Target, a Knr4/Smi1-like domain-containing protein from Bacillota: MEFKDGSIIYPLPDDTLLSEKEGKWRINLPETYKEFIKKYNGGTPIKDSFKCNSHVYAIDRFLCILKVTGERDDEYYDIGVVRTQLDERIVFDENLVGTELLPIAVLFAGDFVCLDYRNNVEEPVVCVWNHEESSDLNPITYIVSNSFEEFLNMLTE

Starting design, a 64-residue minibinder: NERIRRLVEYFLDLLEDFFKGTQYQYKKSIDNRRAFRDFRRDFERDFQRLRRTFLRRLRRILAQ

Folding the sequences together gives this model.
Amino acid sequence: MEFKDGSIIYPLPDDTLLSEKEGKWRINLPETYKEFIKKYNGGTPIKDSFKCNSHVYAIDRFLCILKVTGERDDEYYDIGVVRTQLDERIVFDENLVGTELLPIAVLFAGDFVCLDYRNNVEEPVVCVWNHEESSDLNPITYIVSNSFEEFLNMLTE
Amino acid sequence: NERIRRLVEYFLDLLEDFFKGTQYQYKKSIDNRRAFRDFRRDFERDFQRLRRTFLRRLRRILAQ
């Protein structure tokens, strides 16, 4: 899988950091996603397009996982930081302490690709979260694929 | 109460990420009056939103 030069955000996460985030977010990340993010943290893919809900979307970049804040603006693409900005617009059940929708990529025009744990906490599906239609405690999503691996395989130029 | 402890830990983790995301913006904005005003407005809005969310969830647990 090819990425635009210089788009990958360093340092790359290791298994220790990923385990820490799983604990904080109260989820299990798919193994295919963990293998992906350890190689391509925050990257902008060359094959950036996919079809969902009768629309063609383009990935601006995959979000990154960083251990610490630094002196650079790449931290705005940190998943933890993005979650604080989307706030309750990615929450369906306000009584759940954990993660229902985990944003993993930002799309051109401001929507996000998310891992969606609402129906299976062990095996999330992939969806588009629509920023214009979503509101607090009412996320509006459109399913893309049944797994992260399938999502990667459907990307085209 | 275990439910309360988990909620508090979750929101402390969320606040850590919130402050992480504002640190660089603060540094970038400090030398420009318009940028700093916008930063302060956005920070206050977003922080109060997180605070209100925490308090609402806490009240729901306490009412059960």

The binder laid two helices against the target. The first ran past the target's Val97, Lys24 and Thr84 to the stretch from Thr69 to Asp73, while the second faced acidic loop residues, including Glu88 and Glu94. All structures and binding outcomes described here came from a model, and none was measured.

The first variant combined Y24G, K27E and R60E. The binder's Tyr24 had rested against target residues Glu71 to Asp73, while Lys27 and Arg60 formed salt bridges with the target's Glu71 and Glu94. Once these changes were introduced, the predicted interaction weakened. No reliable pose emerged, plausibly because a ring was lost and two attractions became repulsions.

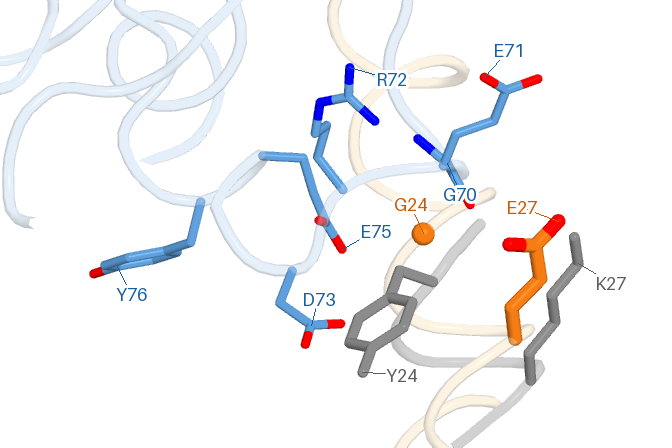
Y24G and K27E near target Glu71 to Asp73, with old side chains gray, new ones orange and target residues blue. Only one of the repeated predictions is pictured each time, with dashes for its possible hydrogen bonds; the text follows the consensus of the predictions, so the two can differ.

K20S replaced a binder lysine lying near the target's like-charged Lys21. With it applied, computed binding stayed about flat. Ser20 touched the target's Thr69, and the binder's Glu9 gained a salt bridge to target Arg26. Relieving the apparent repulsion seemed to matter little, and the lysine stayed.

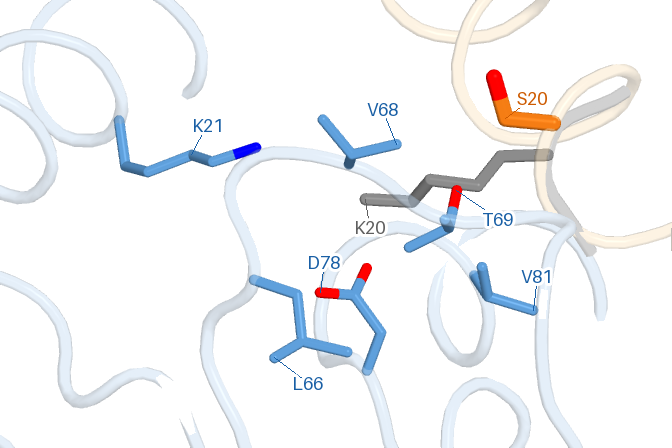
K20S beside target Lys21, Thr69 and Asp78.

Next came D17M, K27R and R49W. Asp17 had lain against the target's Gly80 and near its Asp78, Lys27 paired with target Glu71, and Arg49 grazed target Asp87. For this binder, the set greatly hindered predicted binding. The pose was uncertain, but large hydrophobic groups may have suited these charged surroundings poorly.

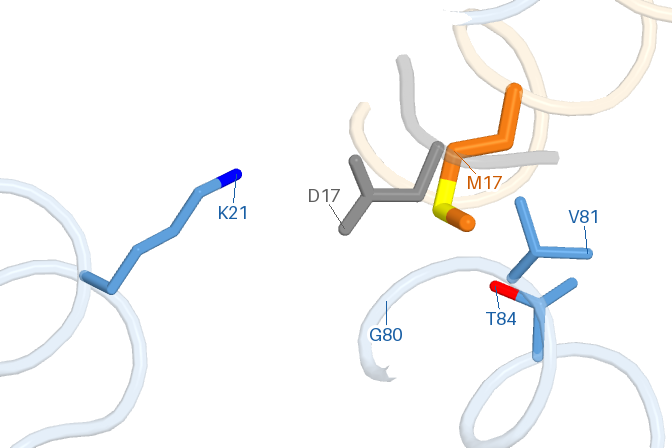
D17M near target Lys21, Gly80 and Thr84.

L7Y, Y10E and E16D altered the first helix, where Leu7 brushed the target's Val97, Tyr10 covered its Val97 and Gly98, and Glu16 paired with its Lys24. The changes severely compromised predicted affinity. No pose could be trusted, though placing a charge against a nonpolar patch was one likely cost.

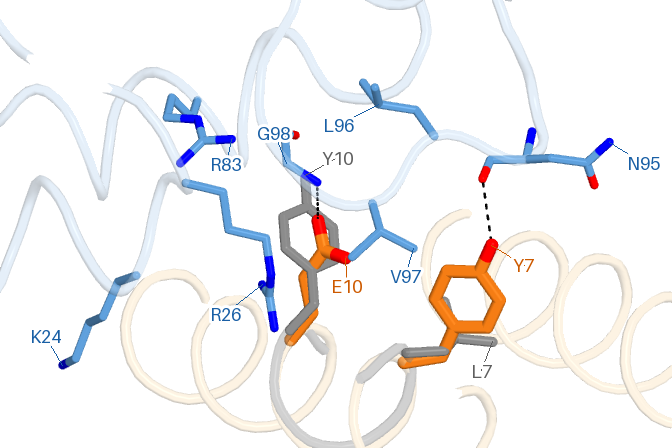
Y10E and L7Y near target Leu96, Val97 and Gly98.

E16Q, Q23V and K27E changed both binder partners of the target's Lys24 and Glu71 salt bridges, along with a glutamine that skimmed target Thr69. Given these changes, the model expected diminished binding. It settled on no pose, and neutralizing one charge while reversing the other probably sacrificed useful attraction.

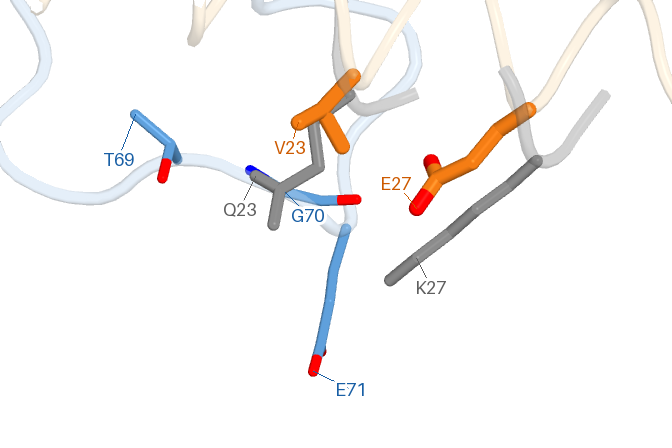
K27E and Q23V beside target Thr69, Gly70 and Glu71.

Y24L alone replaced the ring lying along the target's Glu71, Arg72 and Asp73. Predicted binding went down, and the placement became doubtful. Leucine is hydrophobic but lacks tyrosine's flat face and hydroxyl, either of which might have suited this polar stretch.

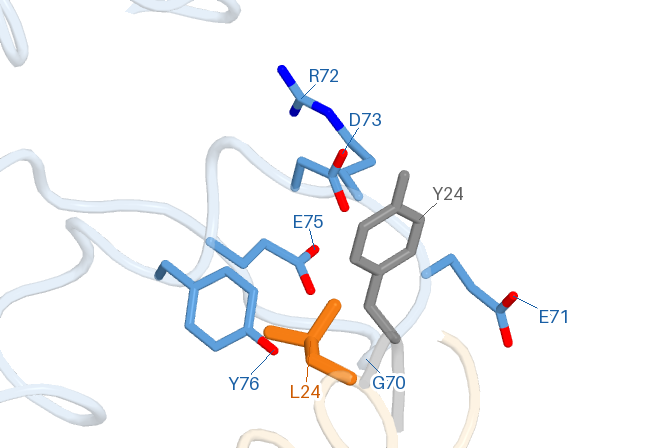
Y24L beside target Glu71, Arg72 and Asp73.

Another variant joined Y10W, R49N and R60H. Tyr10 had contacted the target's Val97 and Gly98, Arg49 just reached its Asp87, and Arg60 bonded with its Glu94 and Asn95. Once all three were introduced, the modelled interaction weakened sharply, leaving no dependable pose. Losing positive charge opposite the acidic loops, or crowding by tryptophan, could have been responsible.

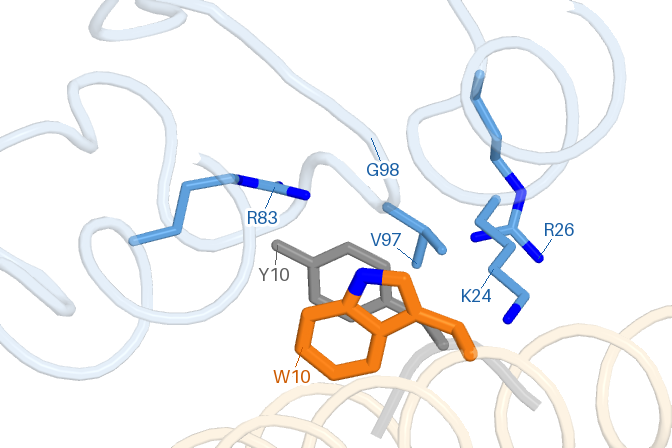
Y10W near target Arg83, Val97 and Gly98.

E16D, F18V and R60A shortened side chains that had met the target's Lys24, Thr84 and Glu94, respectively. With these applied, computed binding fell. The model could not place the binder with confidence, and the shorter groups perhaps no longer reached their partners.

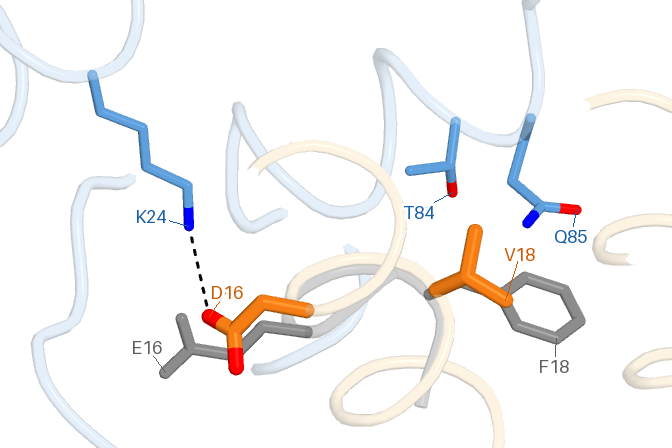
F18V and E16D near target Lys24, Thr84 and Gln85.

L7M, E16T and T53R changed a light contact with the target's Val97, the salt bridge to its Lys24 and a contact with its Glu88. For this binder, they strongly hindered predicted binding, and the pose was unresolved. Arginine might seem suited to an acidic neighbor, but any benefit was evidently outweighed, perhaps by its bulk or the loss of Glu16.

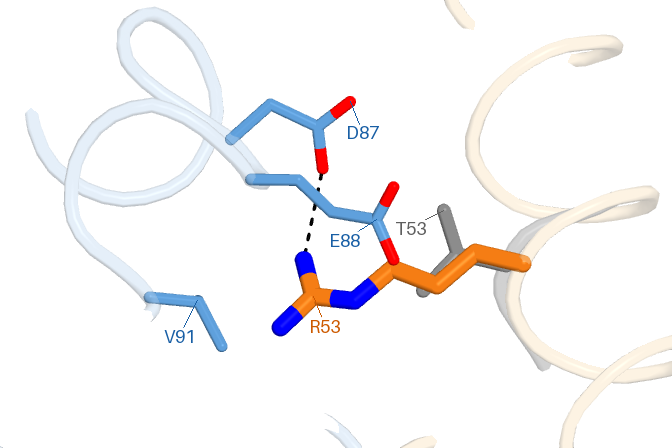
T53R beside target Asp87, Glu88 and Val91.

E9D and D13S accompanied a return of Y24L. Glu9 had grazed the target's Arg26, Asp13 touched its Lys24, and Tyr24 lined its Glu71 to Asp73. The combination compromised predicted affinity and gave no credible pose. Since Y24L had done likewise alone, the other changes could not be judged.

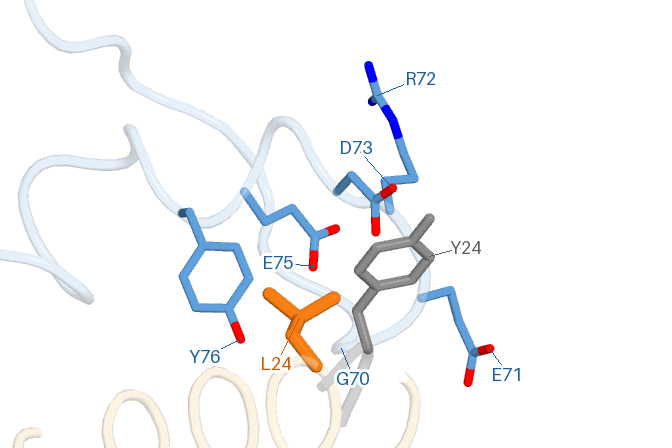
Y24L against the target stretch from Gly70 to Asp73.

D17N, Y24F and R60N altered the binder's contacts with target Gly80, Glu71 to Asp73, and Glu94 and Asn95, respectively. Given this set, the model expected greatly diminished binding and offered no firm pose. Keeping a ring at position 24 did not protect the variant, although the lost hydroxyl could not be separated from the lost charges.

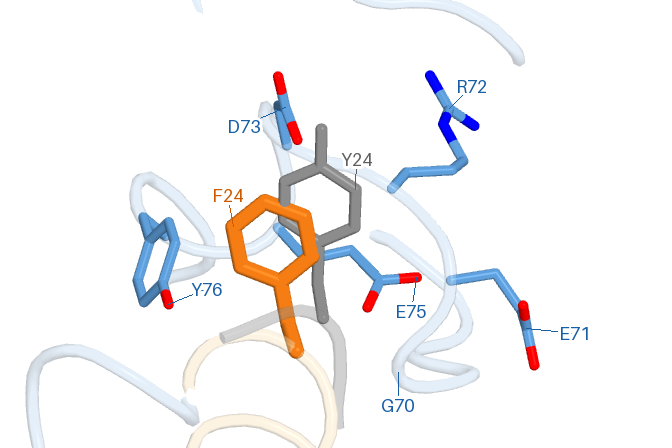
Y24F near target Glu71, Arg72 and Asp73.

Y24D, Q25I and L50A followed. Besides Tyr24's contacts with the target's Glu71 to Asp73, Gln25 had touched target Tyr76, and Leu50 brushed target Thr84 and Asp87. Predicted binding went down steeply. With no trustworthy pose, repulsion between Asp24 and the target's nearby acids was only a plausible explanation.

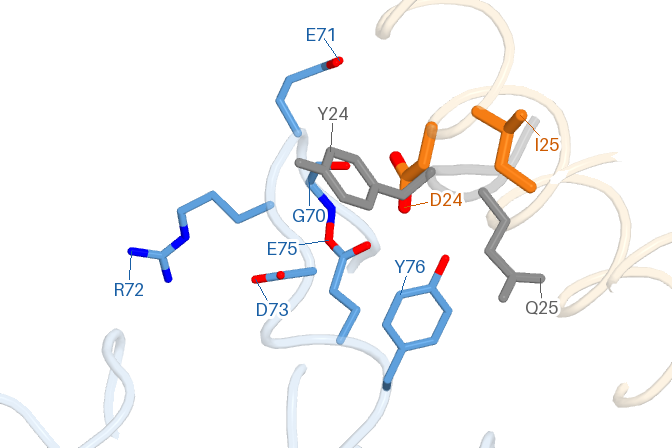
Y24D and Q25I, laid onto the earlier design's pose, near target Glu71, Asp73 and Tyr76.

L14V, K20I and R57K changed a leucine against the target's Thr84, the lysine near its Lys21, and an arginine at the edge of its Glu88, Glu94 and Leu96. Once they were introduced, the predicted interaction weakened greatly and the pose became unreliable. Valine and isoleucine branch close to the backbone and may have fitted the first helix poorly.

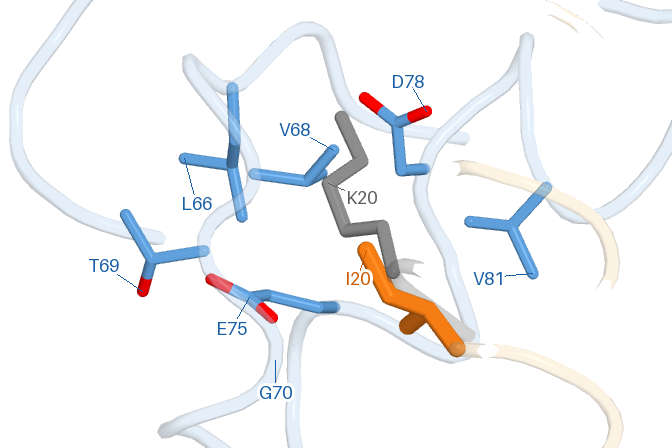
K20I near target Val68, Thr69 and Asp78.

K20W put a large ring in place of the lysine near the target's Lys21. With it applied, computed binding stayed roughly level. Trp20 lay against the target's Val68 and Thr69, but the change was not kept. As serine had fared similarly, this position seemed tolerant of size.

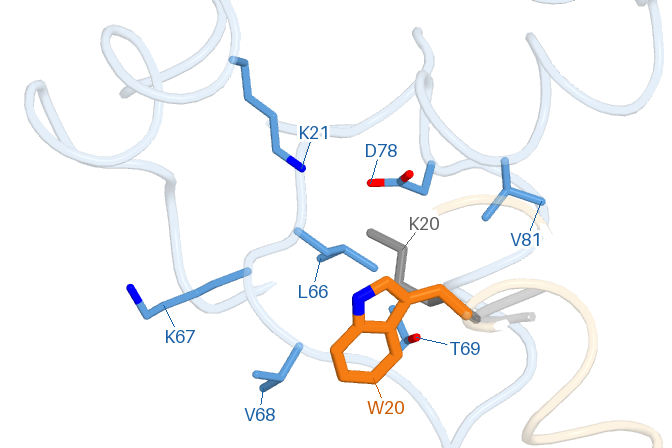
K20W beside target Lys21, Val68 and Thr69.

L14M, L15V and Q48N came together. Leu14 had touched the target's Thr84, while the other two had no lasting target contact. For this binder, the set helped predicted binding, and it became the best design so far. Met14 still met Thr84, and the binder's Arg6 gained a hydrogen bond to the backbone of target Val97, though it also neared the like-charged target Arg26. Flexible methionine may have fitted better, but no change was tested alone.

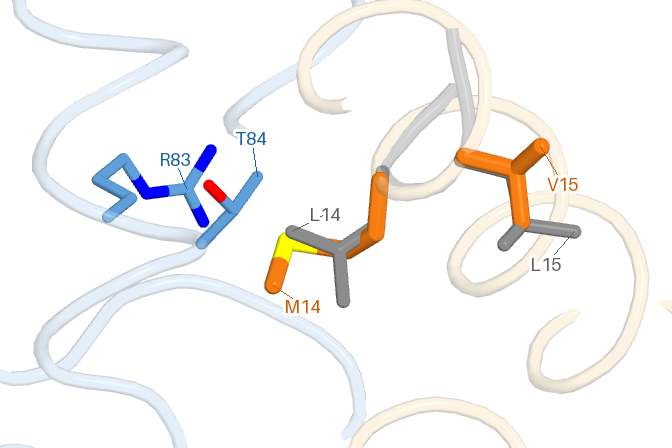
L14M and L15V near target Arg83 and Thr84.

F18L, made on that design, replaced the ring against the target's Thr84. The change greatly boosted predicted affinity and was carried forward. Leu18 kept the Thr84 contact, and the binder's Leu7 and Tyr10 now met target Leu96, while Tyr10's contact and Arg6's bond with target Val97 were lost. Leucine may have let the helix settle differently, being less bulky than phenylalanine yet longer than the valine tried earlier.

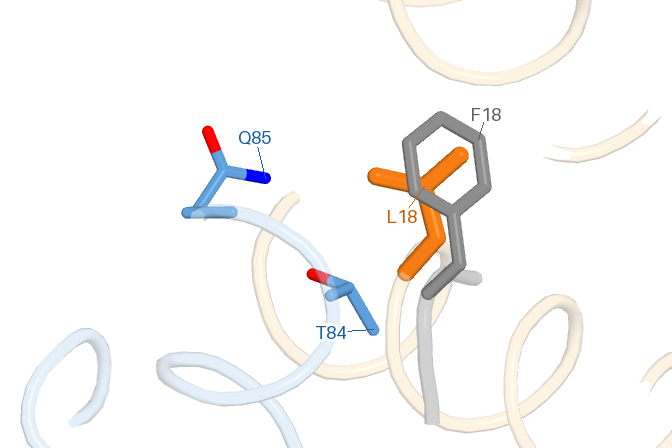
F18L beside target Thr84 and Gln85.

F19I, T22Y and D38E were then added, at binder positions without persistent target contacts. Given these changes, the model expected improved binding, and they were kept. The new residues also stayed clear of the target, so contacts did not explain the gain.

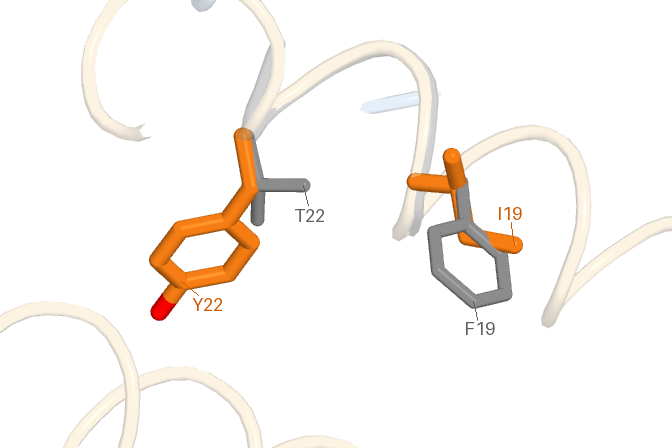
F19I and T22Y, with no target residue close enough to be drawn.

That variant was the best overall, with a confidently modelled interface and predicted binding far better than at the start. It carried L14M, L15V, F18L, F19I, T22Y, D38E and Q48N.

Final design: NERIRRLVEYFLDMVEDLIKGYQYQYKKSIDNRRAFREFRRDFERDFNRLRRTFLRRLRRILAQ

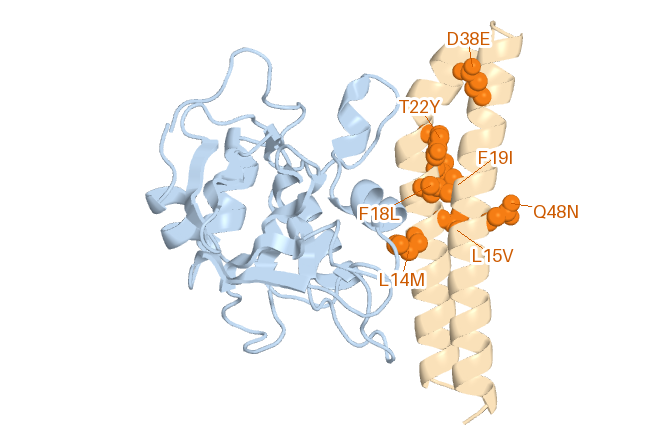
The final complex, with the target pale blue, the binder pale orange and side chains that differ from the start as orange spheres.

For this target, the predictions favored medium-sized, nonpolar binder side chains against its Thr84, most clearly Leu18, with Met14 alongside. They also favored Tyr24 along the target's Gly70 to Asp73, and the best design placed Leu7 and Tyr10 against target Leu96.

Around these contacts, the modelled interface matched charges. The binder's Glu9 paired with target Arg26, and Glu16 and Asp17 with target Lys24. Its Lys27, Arg49, Arg56 and Arg57 met the target's Glu71, Asp87 and Glu88. Position 20 tolerated serine or tryptophan, although its lysine ultimately paired with target Asp78.

The predictions argued against leucine at binder position 24 and for leucine over phenylalanine at 18. Less certainly, because such changes were tried only in groups, they disfavored valine at 14 or 18, replacing Tyr10, Glu16 or Arg60, and presenting acidic side chains to the target's acidic loops.